The target is the C-terminal domain-containing protein of a transcription-repair-coupling factor from an unclassified Candidatus Rokubacteria lineage, possibly one domain of the full protein. In bacteria, factors of this family link stalled transcription to DNA repair.

Target sequence: MVGIRRVGAPRFEQGDGRLLIHLKLNRQPEAAWIQYFKTHALSAPLTGAKVTADRRELTVEVPPRSNLGELVTALDCFIECANLLSPGPRRPATPRSVPAGG

The site is mostly helical. Its center is greasy, with Ala74, Cys77, Phe78, Cys81, Leu84 and Leu85 of the target close together. Acidic residues sit among them: Glu70, Asp76 and Glu80. At the margin, the target's Arg5 adds a positive charge, and Pro45 and His40 add further surface.

The binder is a 76-residue minibinder.

Starting design: LIEEFRRVVEEKGADSEEARRKIREILEANLDEVDEEMIENAISILRGMKKEAAPLFMMAFIRVYERARRERRARQ

The predicted pose of the binder on its target:
Amino acid sequence: MVGIRRVGAPRFEQGDGRLLIHLKLNRQPEAAWIQYFKTHALSAPLTGAKVTADRRELTVEVPPRSNLGELVTALDCFIECANLLSPGPRRPATPRSVPAGG
Amino acid sequence: LIEEFRRVVEEKGADSEEARRKIREILEANLDEVDEEMIENAISILRGMKKEAAPLFMMAFIRVYERARRERRARQ
Repeated sequence: MVGIRRVGAPRFEQGDGRLLIHLKLNRQPEAAWIQYFKTHALSAPLTGAKVTADRRELTVEVPPRSNLGELVTALDCFIECANLLSPGPRRPATPRSVPAGG
Repeated sequence: LIEEFRRVVEEKGADSEEARRKIREILEANLDEVDEEMIENAISILRGMKKEAAPLFMMAFIRVYERARRERRARQ
């Protein structure tokens, strides 16, 4: 199973003193993945952000920011952080073998 | 490299010269194209993060840029 990835360009909506960022994903993320993503997004430079996941789309609502490139980079990084924290997709089913360390 | 980076962030902060040097070293060891904008982006994001998340973030940052480069080359 391929890790979660953003596909295409993010969509931005500004209004009512808030910025909405819509990210299309390559597949629907698992609930655990969503929790890992929220952990980093809410505890990092996106403090005060609201994160909604619906099927293949993440919507992130933040206070207005001037550096949208940095914001997109941060979101991509948090997606990858959640991937790294999630159990790997499709490992060979070896009952007694669990990769040590690393 | 990355474990030493965690200590530098804990002791000196993410926007210290020591952290900047370590970030450059980590990025140059893993990526072909490293410029000051990339380094500034990493520092800016790290400044707002919890210190214990710094190693994970650096690994993620590298993978994001590496993937973007691969996708650009595939389209050319």

It meets the site mainly through helix 4. Leu56, Phe57, Met59, Ala60, Phe61 and Val64 of the binder cover the greasy center, while Arg63 and Arg67 form salt bridges with the target's Glu80. Arg67 also packs against the target's Arg5, despite their like charges, and the binder's Glu71 pairs with that same Arg5. From helix 3, Ser44 hydrogen-bonds to the target's Glu70 and Ile45 packs beside it; Met49, in a loop, reaches Pro45 and Phe78. Structures and binding effects here are all computed from models, and no experiment has tested them.

Each candidate below is made from the best design so far and compared with it.

## Candidate 1: M59R

The swap replaces Met59, on helix 4 of the binder, with arginine. The predicted effect is neutral, so the starting design remains the best so far. Met59 packs on the target's Leu84; Arg59 makes only marginal contact with it. Arginine is long but charged, so it probably gains little from a greasy neighbor, yet the prediction shows no net cost.

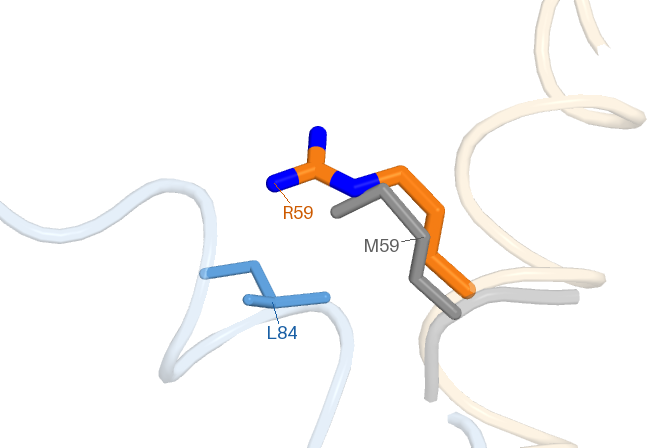
M59R beside the target's Leu84, with the old side chain in gray, the new one in orange and the target in blue. The close-ups each come from a single predicted structure, whose polar contacts are dashed; the discussion ignores those that don't recur across predictions.

## Candidate 2: S44K

Here Ser44, on the binder's helix 3, becomes lysine. Predicted binding is about unchanged, and the starting design is kept. The serine's hydrogen bond to the target's Glu70 gives way to a salt bridge with the same residue, a natural pairing of opposite charges. Binder residues Ile45 and Val64 also pick up contacts with the target's Phe78 and Glu80. One polar link has probably just replaced another.

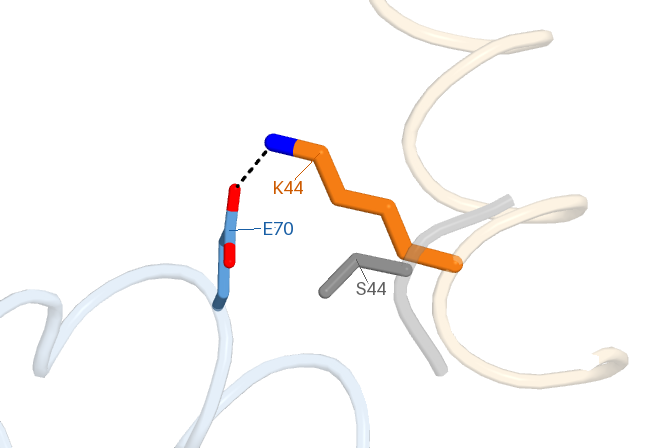
S44K facing the target's Glu70.

## Candidate 3: L56V, V64Y

Two swaps on helix 4 come together: Leu56 to valine and Val64 to tyrosine. This candidate is predicted to bind more weakly, and it is set aside. Val56 keeps the target's Cys81, Leu84 and Leu85 but loses His40, as might be expected of a shorter side chain. Tyr64 still packs on Asp76 and Cys77 and adds Thr73. The loss at position 56 may matter, but the pair cannot say which swap is responsible.

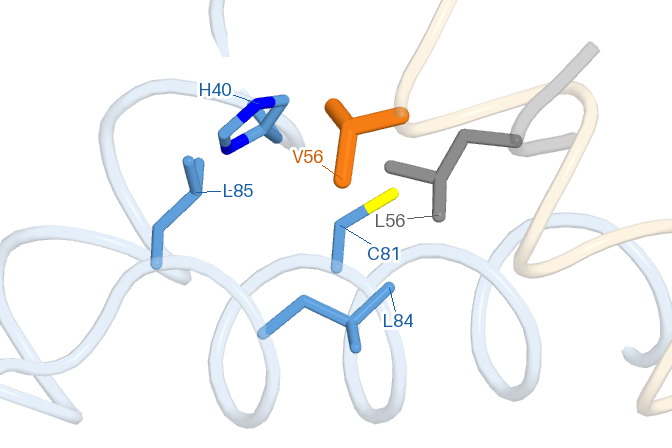
L56V among the target's His40, Cys81, Leu84 and Leu85.

## Candidate 4: A29S, A53E, M59R

Three swaps are made in the starting design: Ala29 to serine in a loop, and Ala53 to glutamate and Met59 to arginine on helix 4. The candidate is predicted to bind more tightly and becomes the best design so far. Ser29 touches nothing on the target, as Ala29 did. Glu53 gains a hydrogen bond to the target's Ser43, where Ala53 had only grazed His40, and Arg59 now packs on Leu84. Elsewhere, the binder's unchanged Asn41 forms hydrogen bonds to Thr73 and to the backbone of Gly69, and packs on Glu70. The added polar contacts plausibly help, though credit cannot be divided among the three swaps.

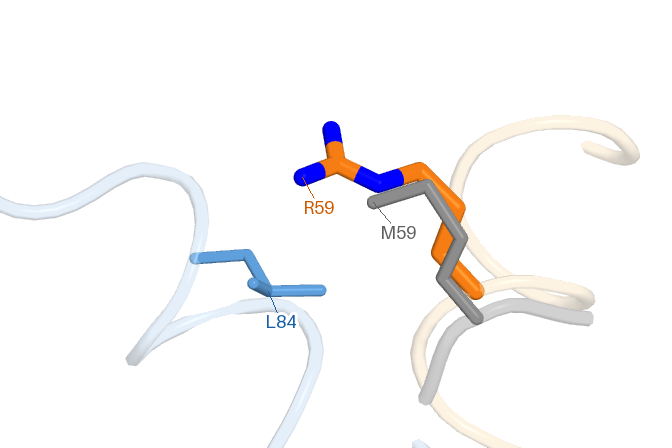
M59R, shown with the target's Leu84.

## Candidate 5: R59E, R67A

In the new best design, Arg59 becomes glutamate and Arg67 becomes alanine, both on helix 4. The predicted effect is negative, and the swaps are dropped. Glu59 still packs on the target's Leu84. Ala67, by contrast, reaches nothing, giving up the salt bridge with Glu80 and the packing on Arg5. Asn41 loses its contacts with the target as well. The missing charge at position 67 is a likely contributor, but the swaps were not separated.

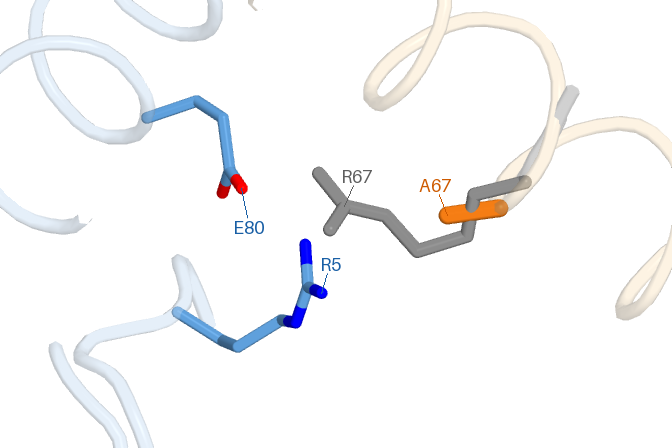
R67A near the target's Arg5 and Glu80.

## Candidate 6: K22F

Lys22, on helix 2 and away from the target, becomes phenylalanine. This candidate is predicted to bind more weakly, so the best design so far stands. Neither side chain touches the target directly. The differences lie elsewhere in the binder: Asn41 loses its contacts with Gly69, Glu70 and Thr73, while Glu53 turns to His40 and Ile45 reaches Phe78. How a distant swap brings this about is not visible in the contacts.

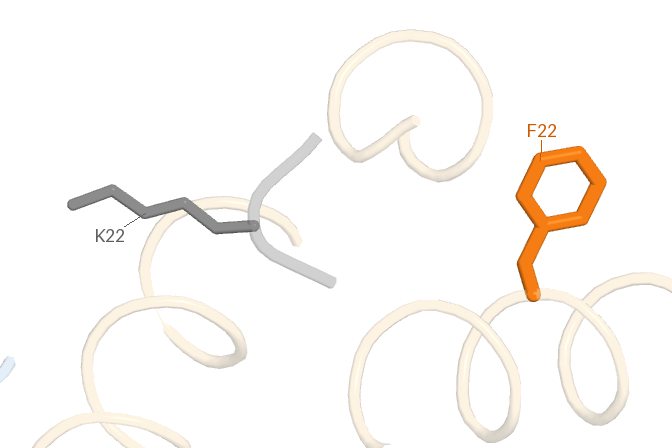
K22F, with the old binder laid onto the new pose; no target residue lies close enough to be drawn.

## Candidate 7: A60V, R67E

On helix 4, Ala60 becomes valine and Arg67 becomes glutamate. Predicted binding is much weaker, and neither swap is kept. In the best design so far, Ala60 nestles against the target's Cys77, Glu80 and Cys81, and Arg67 bridges to Glu80. The model offers no trustworthy pose for the new pair, so its contacts cannot be read. Glutamate at 67 would put a negative charge where a positive one had paired with Glu80, a plausible problem, but the bulkier residue at 60 could matter too.

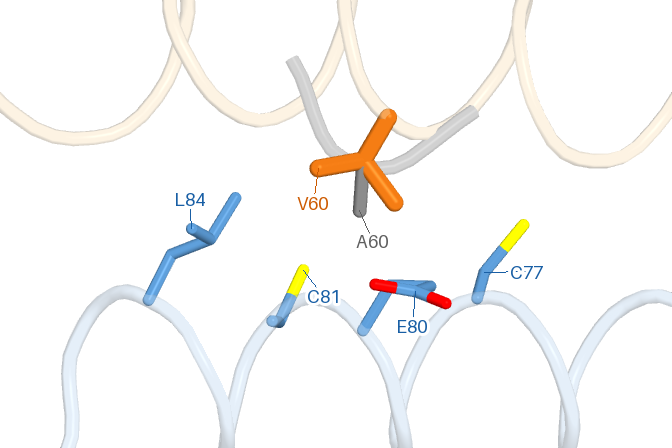
A60V by the target's Cys77, Glu80, Cys81 and Leu84.

## Candidate 8: E10R, L56M

Glu10, on helix 1, becomes arginine, and Leu56, on helix 4, becomes methionine. The predicted effect is positive, and both swaps are carried forward in a new best design. Position 10 has no contact with the target before or after. Met56 keeps Cys81 and Leu84 but lets go of Leu85, while the binder's Phe61 gains Thr73. Methionine is still greasy and so still suits this surface, but the contacts do not clearly explain the gain, nor which swap brings it.

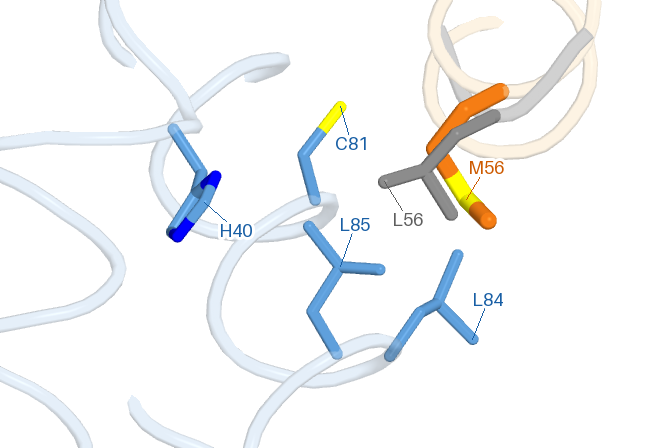
L56M with the target's His40, Cys81, Leu84 and Leu85.

## Candidate 9: S44L, V64I

Ser44 on helix 3 becomes leucine, and Val64 on helix 4 becomes isoleucine. The candidate is predicted to bind far more weakly and is rejected. Ile64 keeps every contact of Val64, with the target's Asp76, Cys77 and Glu80. Leu44 keeps none: the hydrogen bond to Glu70 is gone, and Asn41 loses its contacts with Gly69 and Thr73. A greasy side chain cannot answer an acidic one, which makes position 44 the likelier culprit, though the pair leaves this unproven.

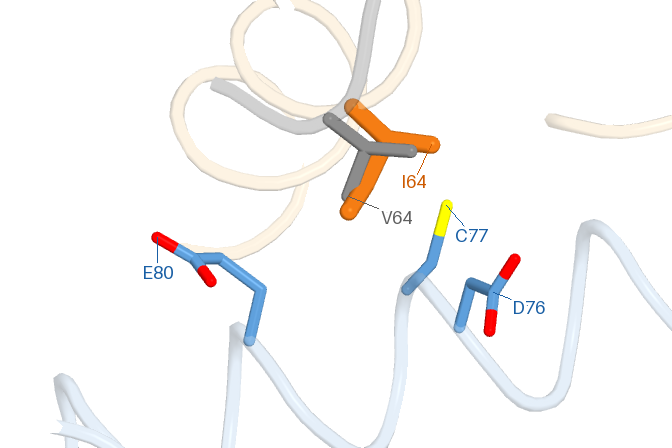
V64I against the target's Asp76, Cys77 and Glu80.

## Candidate 10: F57I, R59L

Phe57 becomes isoleucine and Arg59 becomes leucine, both on helix 4. The predicted effect is strongly negative, and the best design so far is unchanged. Phe57 had packed on the target's Cys77 and Phe78; Ile57 meets only Cys81. Leu59 still covers Leu84. The whole binder shifts in its modeled pose, and Asn41 loses its contacts. Losing the broad aromatic ring may be the larger fault, but the two swaps are not isolated.

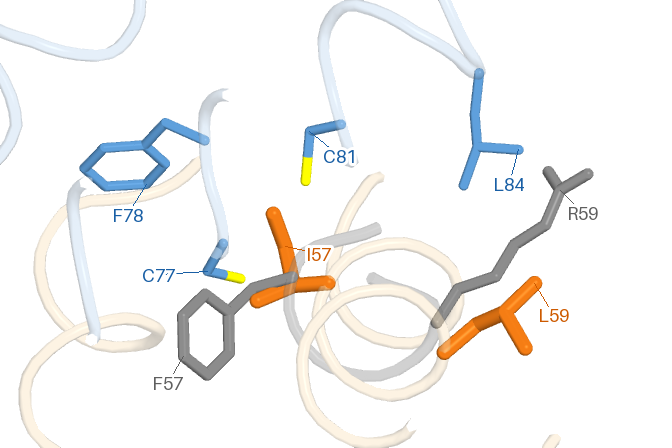
F57I and R59L near the target's Cys77, Phe78, Cys81 and Leu84.

## Candidate 11: R67K

This single swap turns Arg67, on helix 4, into lysine. Although the charge is preserved, the candidate is predicted to bind much more weakly, and arginine stays. Lys67 keeps the salt bridge with the target's Glu80 but no longer packs on Arg5. Positive charge alone therefore seems insufficient here; the larger head group of arginine probably matters as well.

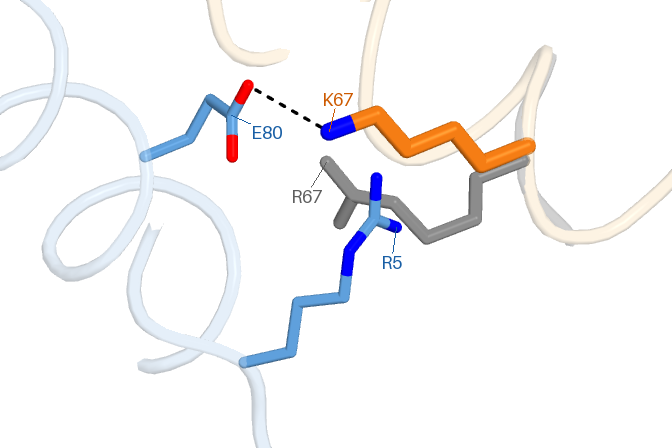
R67K between the target's Arg5 and Glu80.

## Candidate 12: E53Q, M58I

Glu53 becomes glutamine and Met58 becomes isoleucine, both on helix 4. The predicted effect is negative, and the swaps are not adopted. Gln53 retains the hydrogen bond to the target's Ser43, and position 58 touches nothing on the target in either version. These contacts give no reason for the loss.

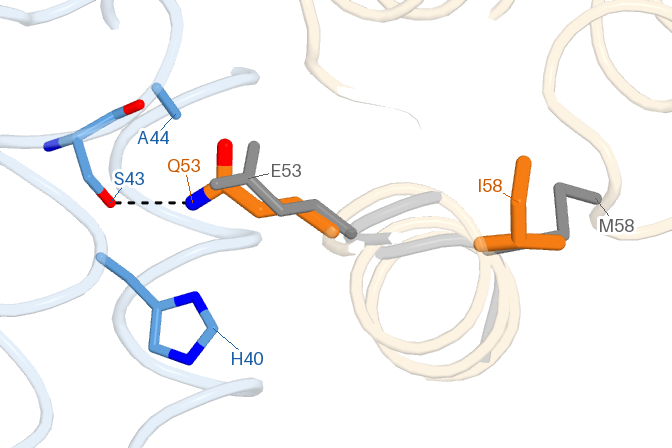
E53Q and M58I, drawn with the target's His40, Ser43 and Ala44.

## Candidate 13: F57N, R59V, A60K

Three neighbors on helix 4 change: Phe57 to asparagine, Arg59 to valine and Ala60 to lysine. Predicted binding falls sharply, and the candidate is discarded. The original residues cover the target's Cys77, Phe78, Glu80, Cys81 and Leu84. The model gives no reliable pose for the replacements. Placing polar asparagine and charged lysine against a largely greasy patch is a reasonable suspect, with no way to rank the three.

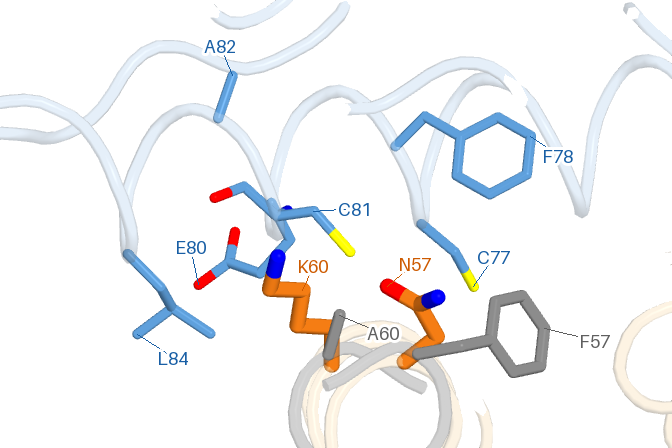
A60K and F57N, laid onto the earlier design's pose, near the target's Cys77, Phe78, Glu80, Cys81, Ala82 and Leu84.

## Candidate 14: F61W, R67A

Phe61 becomes tryptophan and Arg67 becomes alanine, both on helix 4. The candidate is predicted to bind far more weakly, and the best design so far holds. Phe61 had packed on the target's Thr73 and Cys77, and Arg67 on Arg5 with a salt bridge to Glu80. Again no dependable pose emerges. Alanine removes the charge that met Glu80, a likely part of the loss; whether the larger ring at 61 adds to it stays open.

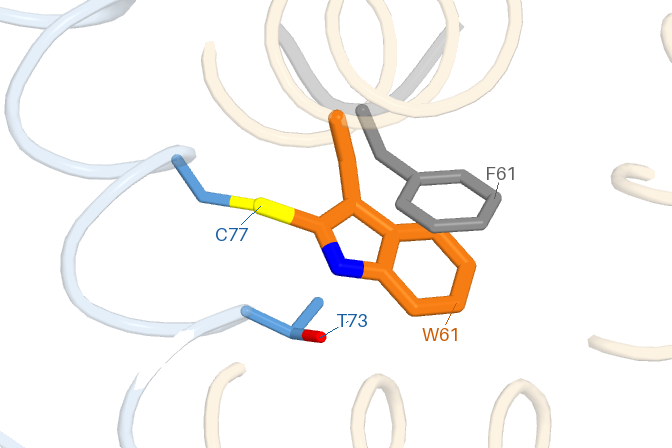
F61W beside the target's Thr73 and Cys77.

## Candidate 15: R67E

Arg67 becomes glutamate, this time alone. The predicted effect is strongly negative, and the swap is refused. Glu67 forms a salt bridge with the target's Arg5 but gives up the one with Glu80, whose negative charge it now shares. The modeled pose shifts, and Asn41 loses its hold on Gly69 and Thr73. The new pairing evidently does not make up for the old one.

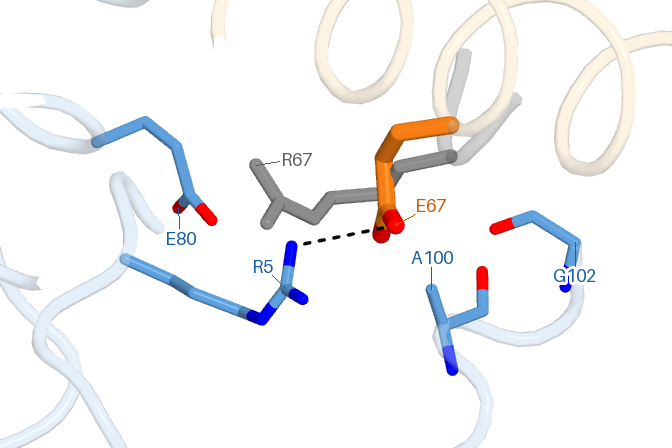
R67E with the target's Arg5, Glu80, Ala100 and Gly102.

## Candidate 16: E37A

Glu37, on helix 3, becomes alanine. This candidate is predicted to bind more weakly, so glutamate is retained. Neither residue has a lasting contact with the target, and no other contact changes notably. The cause remains unexplained.

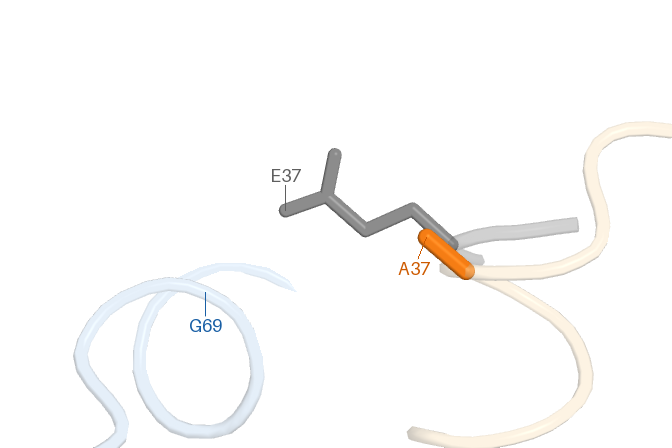
E37A, with the target's Gly69 nearby.

## Candidate 17: L27R

Leu27, on helix 2, becomes arginine. The candidate is predicted to bind more tightly and becomes the best design so far. Position 27 does not touch the target before or after the swap, so any benefit must be indirect, and the contacts do not reveal its route.

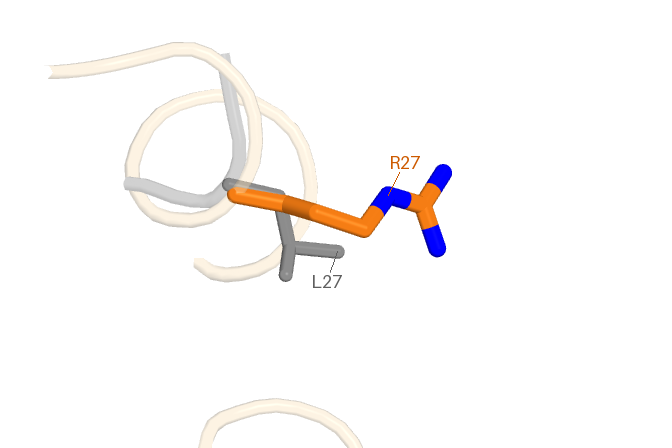
L27R, with the old binder laid onto the new pose; no target residue lies close enough to be drawn.

## The resulting design

The best design overall is the one completed by L27R. It carries E10R, L27R, A29S, A53E, L56M and M59R, and is predicted to bind much more tightly than the starting design.

Final design: LIEEFRRVVREKGADSEEARRKIREIRESNLDEVDEEMIENAISILRGMKKEEAPMFMRAFIRVYERARRERRARQ

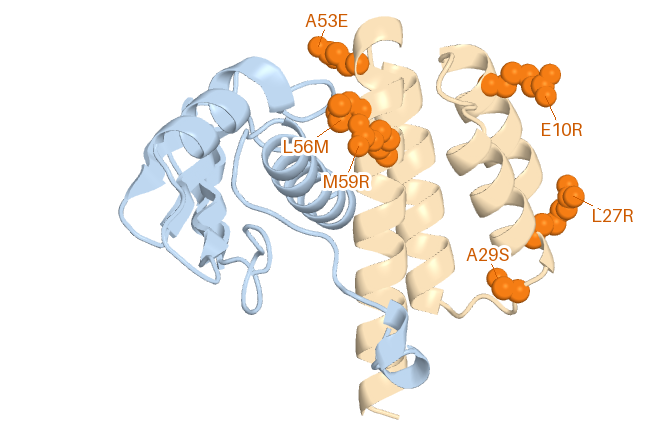
The whole final complex, with the target in pale blue, the binder in pale orange and the side chains that differ from the start as orange spheres.

## What this target wants from a binder

The predictions favor a greasy helix 4 laid over the target's Cys77, Phe78, Cys81 and Leu84, with charged and polar groups around it. Binder position 67 gives the clearest lesson: it should be arginine, which meets Glu80 and packs on Arg5. Lysine and glutamate each fare much worse alone, and alanine appears only in losing combinations.

Position 57 seems to want a large aromatic, and position 60 a small residue, though every swap at either came with others. Position 56 should be greasy: methionine sits in a winning pair, valine in a losing one. Position 59 is more tolerant, since methionine and arginine are predicted to be equivalent in the starting design.

On helix 3, position 44 should offer the target's Glu70 a polar or positive partner; serine and lysine perform alike, while leucine appears only in a much weaker pair. Asn41 is worth preserving for its contacts with Gly69 and Thr73, which vanish in several weaker candidates.

What to avoid, then, is negative charge facing Glu80 and, more tentatively, polar groups pushed into the greasy center. Residues far from the interface also deserve care: K22F and E37A are predicted to hurt and L27R to help, all without touching the target.